The target was excisionase from Pseudomonadota.

Target sequence: MSTGTAPKTYRWVKLSKHCEETGDTPDAVHARRRKRVWTDGVQCRLGPDGNLYINPEEYNTWVESQPQQLHAHAA

Starting antibody Fv, numbered sequentially along each chain: VH: QVQLVQSGAEVKKPGASVKVSCKASGYTSTRALDHWVRQAPGQGLEWMGRILLYNGDTKYAPRLQDRVTMTRDTSTSTVYMELSSLRSEDTAVYYCARKQRGTTAEYWGQGTTVTVSS VL: DVVMTQSPLSLPVTLGQPASISCKSSQSLEDSDGDSFLHWFQQRPGQSPRRLIYKASNRDSGVPDRFSGSGSGTDFTLKISRVEAEDVGVYYCMQTYSSNHTFGQGTRLEIK

A model of the two together, with the target as the first chain:
Amino acid sequence: MSTGTAPKTYRWVKLSKHCEETGDTPDAVHARRRKRVWTDGVQCRLGPDGNLYINPEEYNTWVESQPQQLHAHAA
Amino acid sequence: QVQLVQSGAEVKKPGASVKVSCKASGYTSTRALDHWVRQAPGQGLEWMGRILLYNGDTKYAPRLQDRVTMTRDTSTSTVYMELSSLRSEDTAVYYCARKQRGTTAEYWGQGTTVTVSS
Amino acid sequence: DVVMTQSPLSLPVTLGQPASISCKSSQSLEDSDGDSFLHWFQQRPGQSPRRLIYKASNRDSGVPDRFSGSGSGTDFTLKISRVEAEDVGVYYCMQTYSSNHTFGQGTRLEIK
Repeated sequence: MSTGTAPKTYRWVKLSKHCEETGDTPDAVHARRRKRVWTDGVQCRLGPDGNLYINPEEYNTWVESQPQQLHAHAA
Repeated sequence: QVQLVQSGAEVKKPGASVKVSCKASGYTSTRALDHWVRQAPGQGLEWMGRILLYNGDTKYAPRLQDRVTMTRDTSTSTVYMELSSLRSEDTAVYYCARKQRGTTAEYWGQGTTVTVSS
Repeated sequence: DVVMTQSPLSLPVTLGQPASISCKSSQSLEDSDGDSFLHWFQQRPGQSPRRLIYKASNRDSGVPDRFSGSGSGTDFTLKISRVEAEDVGVYYCMQTYSSNHTFGQGTRLEIK
């Protein structure tokens, strides 16, 4: 049930701008979405214009959380 | 302004390893991304991989994945590329390139010649 | 792997005349907002590569306006409106749509 719309507090940038600023790639982003490594609404969101948007703060948080991968030995 | 200075030329025998350094000077950000590109004599450019400076995350070209390792030292703004099990076809000039967060600017090192001779 | 094919591989040009270099990719480099992840590099004799154009058509700072890039999807062109002596070198296209970045084989520009 939606009784009102909370303002969006996230900054969202288009995929191409995100890639330009971070060195990420569209292929990698799409793969993370397909494999559900990223959750729509958190790191990324499909906008009403059909463009994919990235949250820079959530991207940074995700990249910085990768120390658990030190114990993952599968490719 | 960022300047990238690479370590000096190396001569190696087949089967050895080489480690090339790339040090940034000037104003830099820990959220930089470094690429490594090599060029065999008379040949084109070959992308080898990249490393994110602040956490060390890497991606390597599949052809080199078992032999290349990239590491970094954020306190000195230095990135290292190590190539193992050297072959004569690894003879090349090795370049580092850096993209800083928040700019579109891309900086290149001067290149490091690695010669693998039997 | 995304294969990048340049033509011509050798391009002799008279000073002051235009030059045009083609780059074709084996798959689309276009993202959902219409930007193409295709970049152009120049390597002058004895020097490191230098990026000229990023995302198909955007000139890097300090690149003369006689250089322009165009195209989208799979077909891209680098143009030099009036070739100068300092433009001698090898020109490469490169894609960054895929995590495994790939270069074209290069186009050697020479003054005849």

The structures and the effects on binding described here were computed from a model's assessment of each interface, and none was measured.

The first design combined H:L52E/H:K99I/L:Y97H (H: and L: mark the antibody's heavy and light chains; target residues have no prefix). Originally, H:L52 grazed T22, H:K99 lay against E20 and E21 and hydrogen-bonded to the E20 backbone, and L:Y97 covered P26 and D27, pairing backbones with the latter. Predicted affinity was lower, so the starting design remained the running best. The variant could not be placed reliably, but shortening the lysine and tyrosine may have removed useful packing.

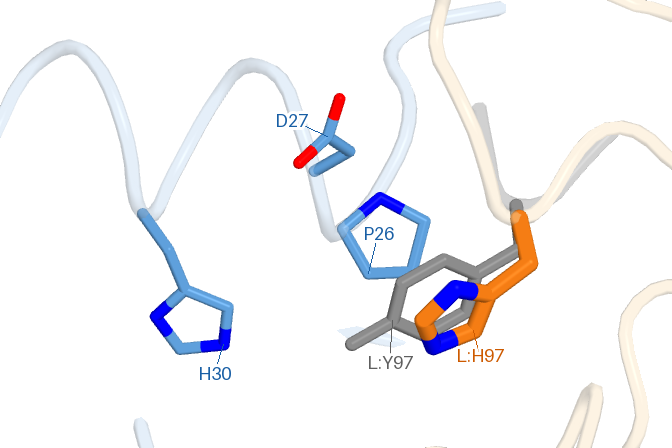
L:Y97H beside P26, D27 and H30, with the old side chain gray, the new one orange and target residues blue. Throughout, dashed lines are the polar contacts of just the one model drawn; a bond that most other predictions lack is treated as absent in the text.

L:D33M/L:Y97I changed the same tyrosine, along with an aspartate that touched K14 and hydrogen-bonded to S16. This also lowered predicted affinity. The binding geometry was uncertain, although methionine would be a poor partner for the S16 hydroxyl, and isoleucine offers no ring to lay against P26.

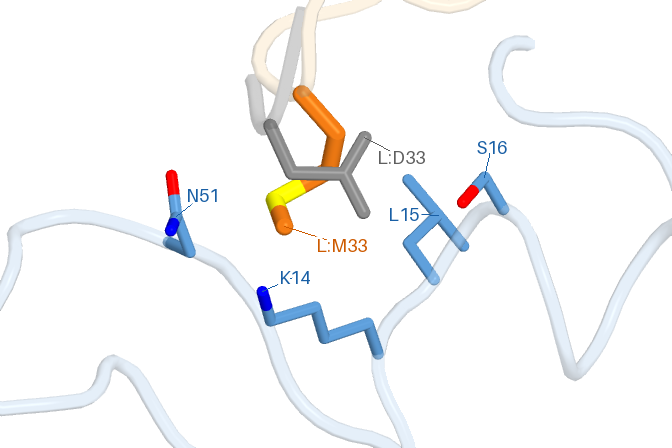
L:D33M with target K14, L15, S16 and N51.

In H:N55Y/L:F37T, the replaced asparagine had bonded to the V63 backbone, and the phenylalanine had rested on S16, C19 and P26. Predicted affinity fell below that of the running best. No dependable complex emerged, and losing either the hydrogen bond or the aromatic cover could have been responsible.

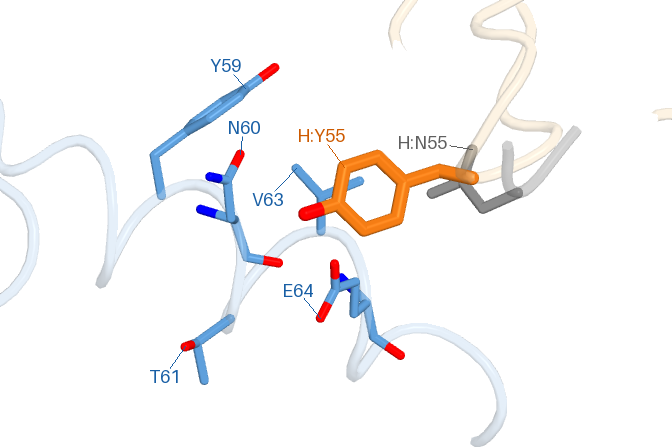
H:N55Y, overlaid on the earlier pose, near target N60, V63 and E64.

H:R31Y/H:T104V replaced an arginine that touched N60 and formed a salt bridge with E64, and a threonine that leaned on E20. Predicted affinity was essentially unchanged, and the edits were not kept. H:V104 still met E20, while H:Y31 found no stable partner and H:K99 stopped packing against E20. The E64 salt bridge therefore seemed dispensable.

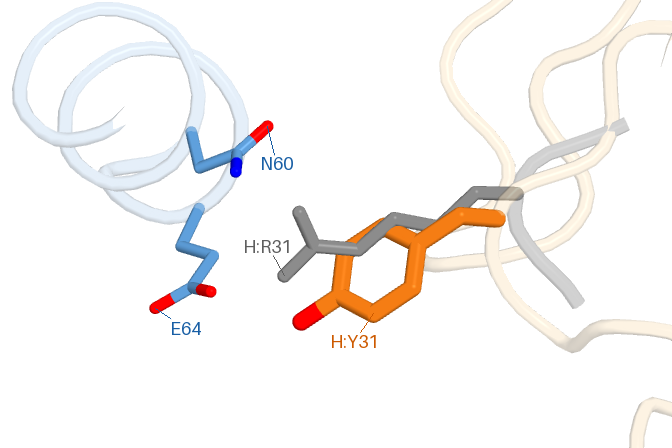
H:R31Y with target N60 and E64.

L:F37L/L:S98T altered the phenylalanine over S16, C19 and P26, and a serine that only brushed T25 and D27. The pair gave lower predicted affinity and was dropped. The orientation was unresolved, but leucine's smaller, branched side chain may have covered the patch less well than a flat ring.

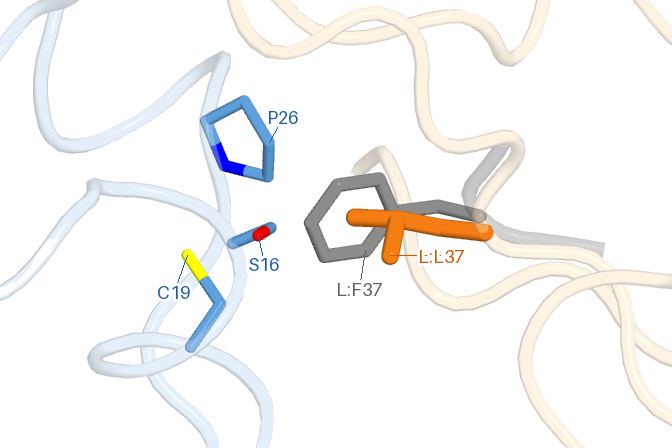
L:F37L beside target S16, C19 and P26.

L:D33E/L:F37W/L:S98T edited those two positions again, together with the aspartate at K14 and S16. Predicted affinity was higher, and this design became the running best. L:W37 added E20 to the phenylalanine's contacts, L:E33 reached N51 and the backbones of L15 and L52, and L:T98 settled against D27. The heavy chain gained contacts at T22 and G23 while losing some at V63 and E64. Broader aromatic packing plausibly helped, though no edit was isolated.

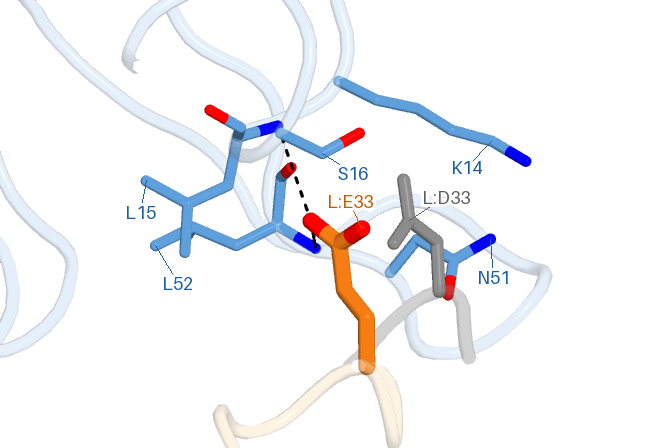
L:D33E among target K14, L15, S16, N51 and L52.

On this background, H:L33V/L:S99Y replaced a leucine lying against T22 and G23 and a serine skimming T25 and A28. Predicted affinity was much lower, and no trustworthy arrangement was found. Valine may have fallen short of the target, or tyrosine may have crowded it.

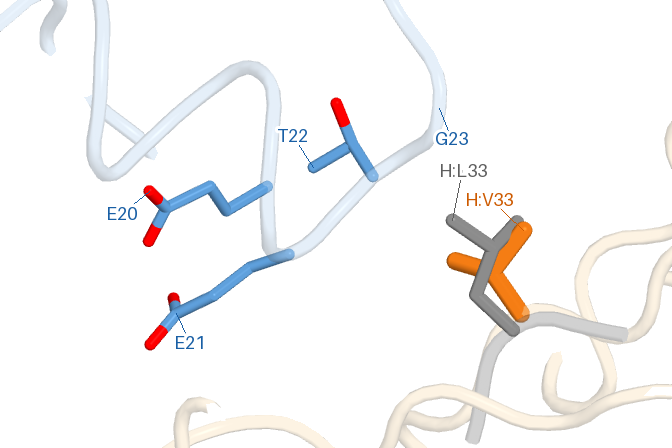
H:L33V, overlaid on the earlier pose, with target E20, E21, T22 and G23.

H:N55S/L:S32T/L:W37F changed an asparagine marginally touching V63, a serine grazing H30 and L52, and the tryptophan spanning S16, C19, E20 and P26. Predicted affinity dropped far below the running best. New contacts could not be assigned, but the result was consistent with a preference for the larger ring, without clearing the other edits.

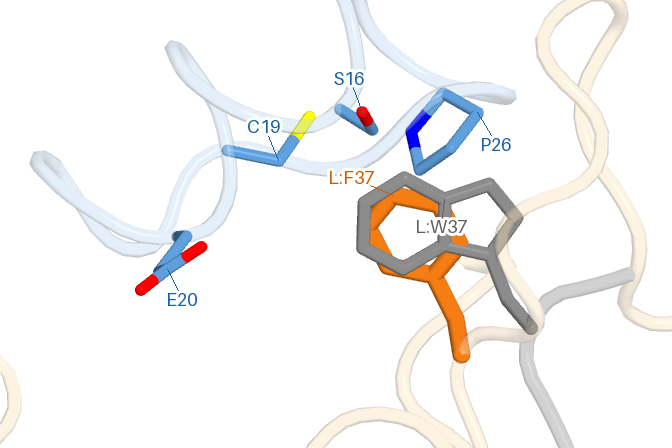
L:W37F with target S16, C19, E20 and P26.

H:Y54I/L:S99D exchanged a tyrosine that by then had no persistent contact and the serine near T25 and A28. Predicted affinity rose, and both edits were carried forward. H:I54 also lacked a steady partner, whereas L:D99 hydrogen-bonded to T25. That bond was the likelier source of the gain, apparently outweighing any repulsion from nearby D24.

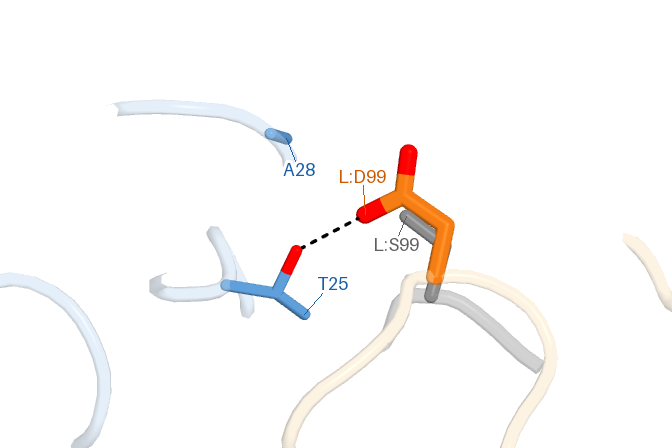
L:S99D beside target T25 and A28.

Before H:D57N/L:S32D, the aspartate had rested against V63 and the serine had lightly touched L15 and H30. The design had higher predicted affinity and became the running best. H:N57 only grazed V63, L:D32 brushed L15, H30, N51 and L52, and H:L33 lost its contact with T22. These faint contacts did not explain the improvement.

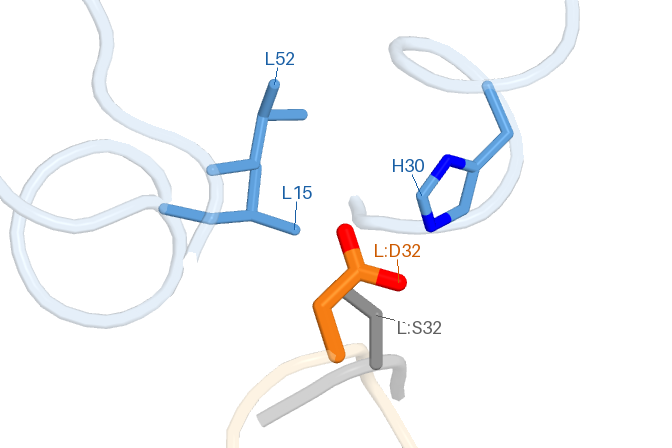
L:S32D with target L15, H30 and L52.

H:L33Q/L:K55R replaced the leucine on G23 and a lysine that both packed against E20 and formed a salt bridge with it. Predicted affinity was far lower, and neither edit was retained. H:Q33 bonded to the E20 backbone and L:R55 preserved the salt bridge, but both packing contacts disappeared, suggesting that polar bonds could not replace a close fit.

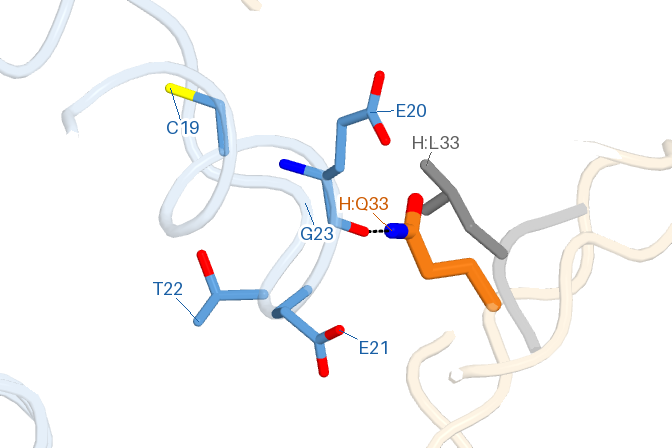
H:L33Q near target E20, E21, T22 and G23.

H:R101L/L:E33D removed an arginine salt-bridged to E21 and shortened a glutamate that touched K14 and N51 and hydrogen-bonded to L15 and S16. Higher predicted affinity made this the running best. H:L101 lay against T22, and the restored L:D33 touched K14 and bonded to both the side chain and backbone of S16. New hydrogen bonds joined H:R31 to the E21 backbone, H:G102 to the E20 backbone and L:D31 to S16, while H:R50 and H:L52 released G23 and T22, respectively. The benefit may have come from this wider resettling of the loops.

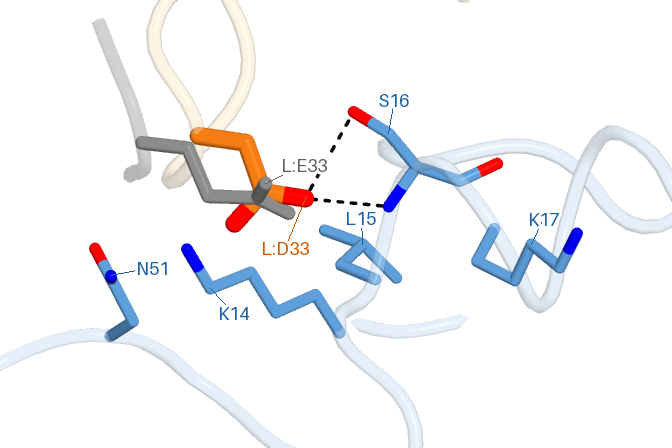
L:E33D among target K14, L15, S16 and N51.

L:Y97F/L:D99P altered the tyrosine on P26 and D27 and the aspartate bonded to T25. Predicted affinity was lower, leaving the running best in place. L:F97 reproduced the tyrosine's contacts, but L:P99 merely skimmed T25, D27 and A28. The missing T25 bond was the more evident cause, although a role for the tyrosine hydroxyl remained possible.

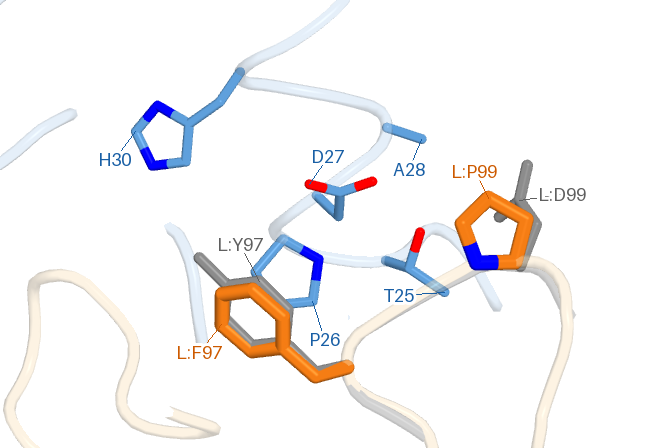
L:Y97F/L:D99P with target T25, P26, D27 and A28.

H:R31Y/H:G102V changed the residues bonded to the backbones of E21 and E20, respectively. This design had lower predicted affinity and was set aside. Neither new residue held a stable contact, and L:D32 lost packing against L52. Because H:R31Y had been tolerated earlier, valine may have distorted a loop that needed glycine, though the arginine had since acquired a different role.

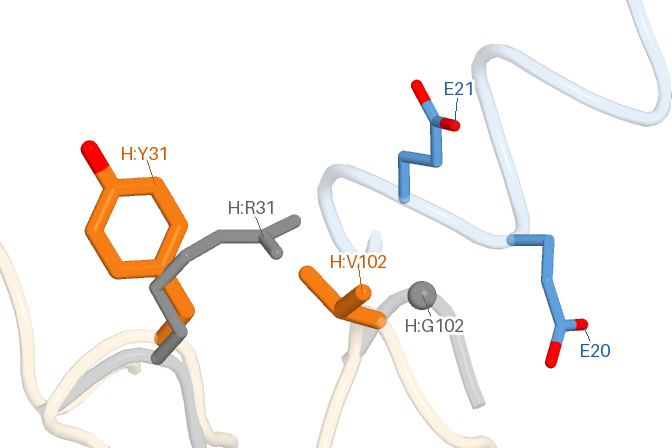
H:R31Y/H:G102V beside target E20 and E21.

L:T96E/L:T98S replaced one threonine at the edge of T25 and P26 and another resting on D27. Predicted affinity was much lower, with no reliable placement of the antibody. A long, charged glutamate may have fitted poorly near acidic D24 and D27, and serine lacked threonine's methyl group for packing.

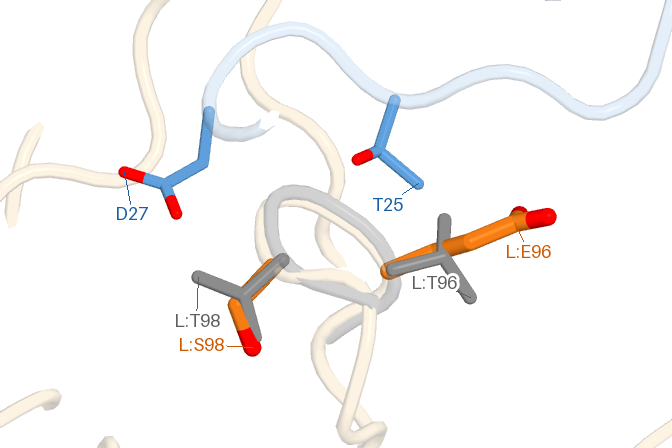
L:T96E/L:T98S, overlaid on the earlier pose, with target T25 and D27.

The best design overall was the one produced by H:R101L/L:E33D. It differed from the start by H:Y54I/H:D57N/H:R101L/L:S32D/L:F37W/L:S98T/L:S99D, and had far higher predicted affinity and a confidently modelled interface.

Final sequence: VH: QVQLVQSGAEVKKPGASVKVSCKASGYTSTRALDHWVRQAPGQGLEWMGRILLINGNTKYAPRLQDRVTMTRDTSTSTVYMELSSLRSEDTAVYYCARKQLGTTAEYWGQGTTVTVSS VL: DVVMTQSPLSLPVTLGQPASISCKSSQSLEDDDGDSWLHWFQQRPGQSPRRLIYKASNRDSGVPDRFSGSGSGTDFTLKISRVEAEDVGVYYCMQTYTDNHTFGQGTRLEIK

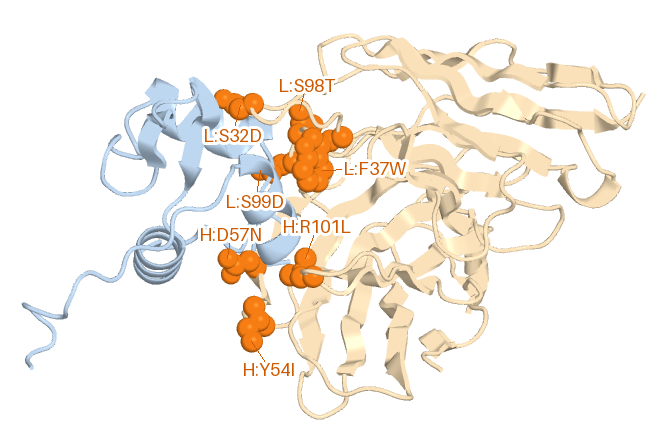
The whole final complex, with the target pale blue, the binder pale orange and side chains differing from the start as orange spheres.

Since edits always came in groups, preferences at single positions remained inferences. The predictions favored a binder centered on target K14 to D27, with a large aromatic at L:37 over S16, C19, E20 and P26, tyrosine at L:97 on P26 and D27, and threonine at L:98. Around this core they favored short hydrogen-bond acceptors: aspartates at L:31, L:33 and L:35 for S16, at L:32 for H30 and at L:99 for T25. Lysine at L:55 paired with E20, leucines at H:33 and H:101 covered G23 and T22, and glycine at H:102 met the E20 backbone, whereas the salt bridges to E21 and E64 appeared expendable. The predictions disfavored designs with a smaller side chain at L:37, a shorter or polar one at H:33, tyrosine or proline at L:99, valine at H:102 or glutamate at L:96.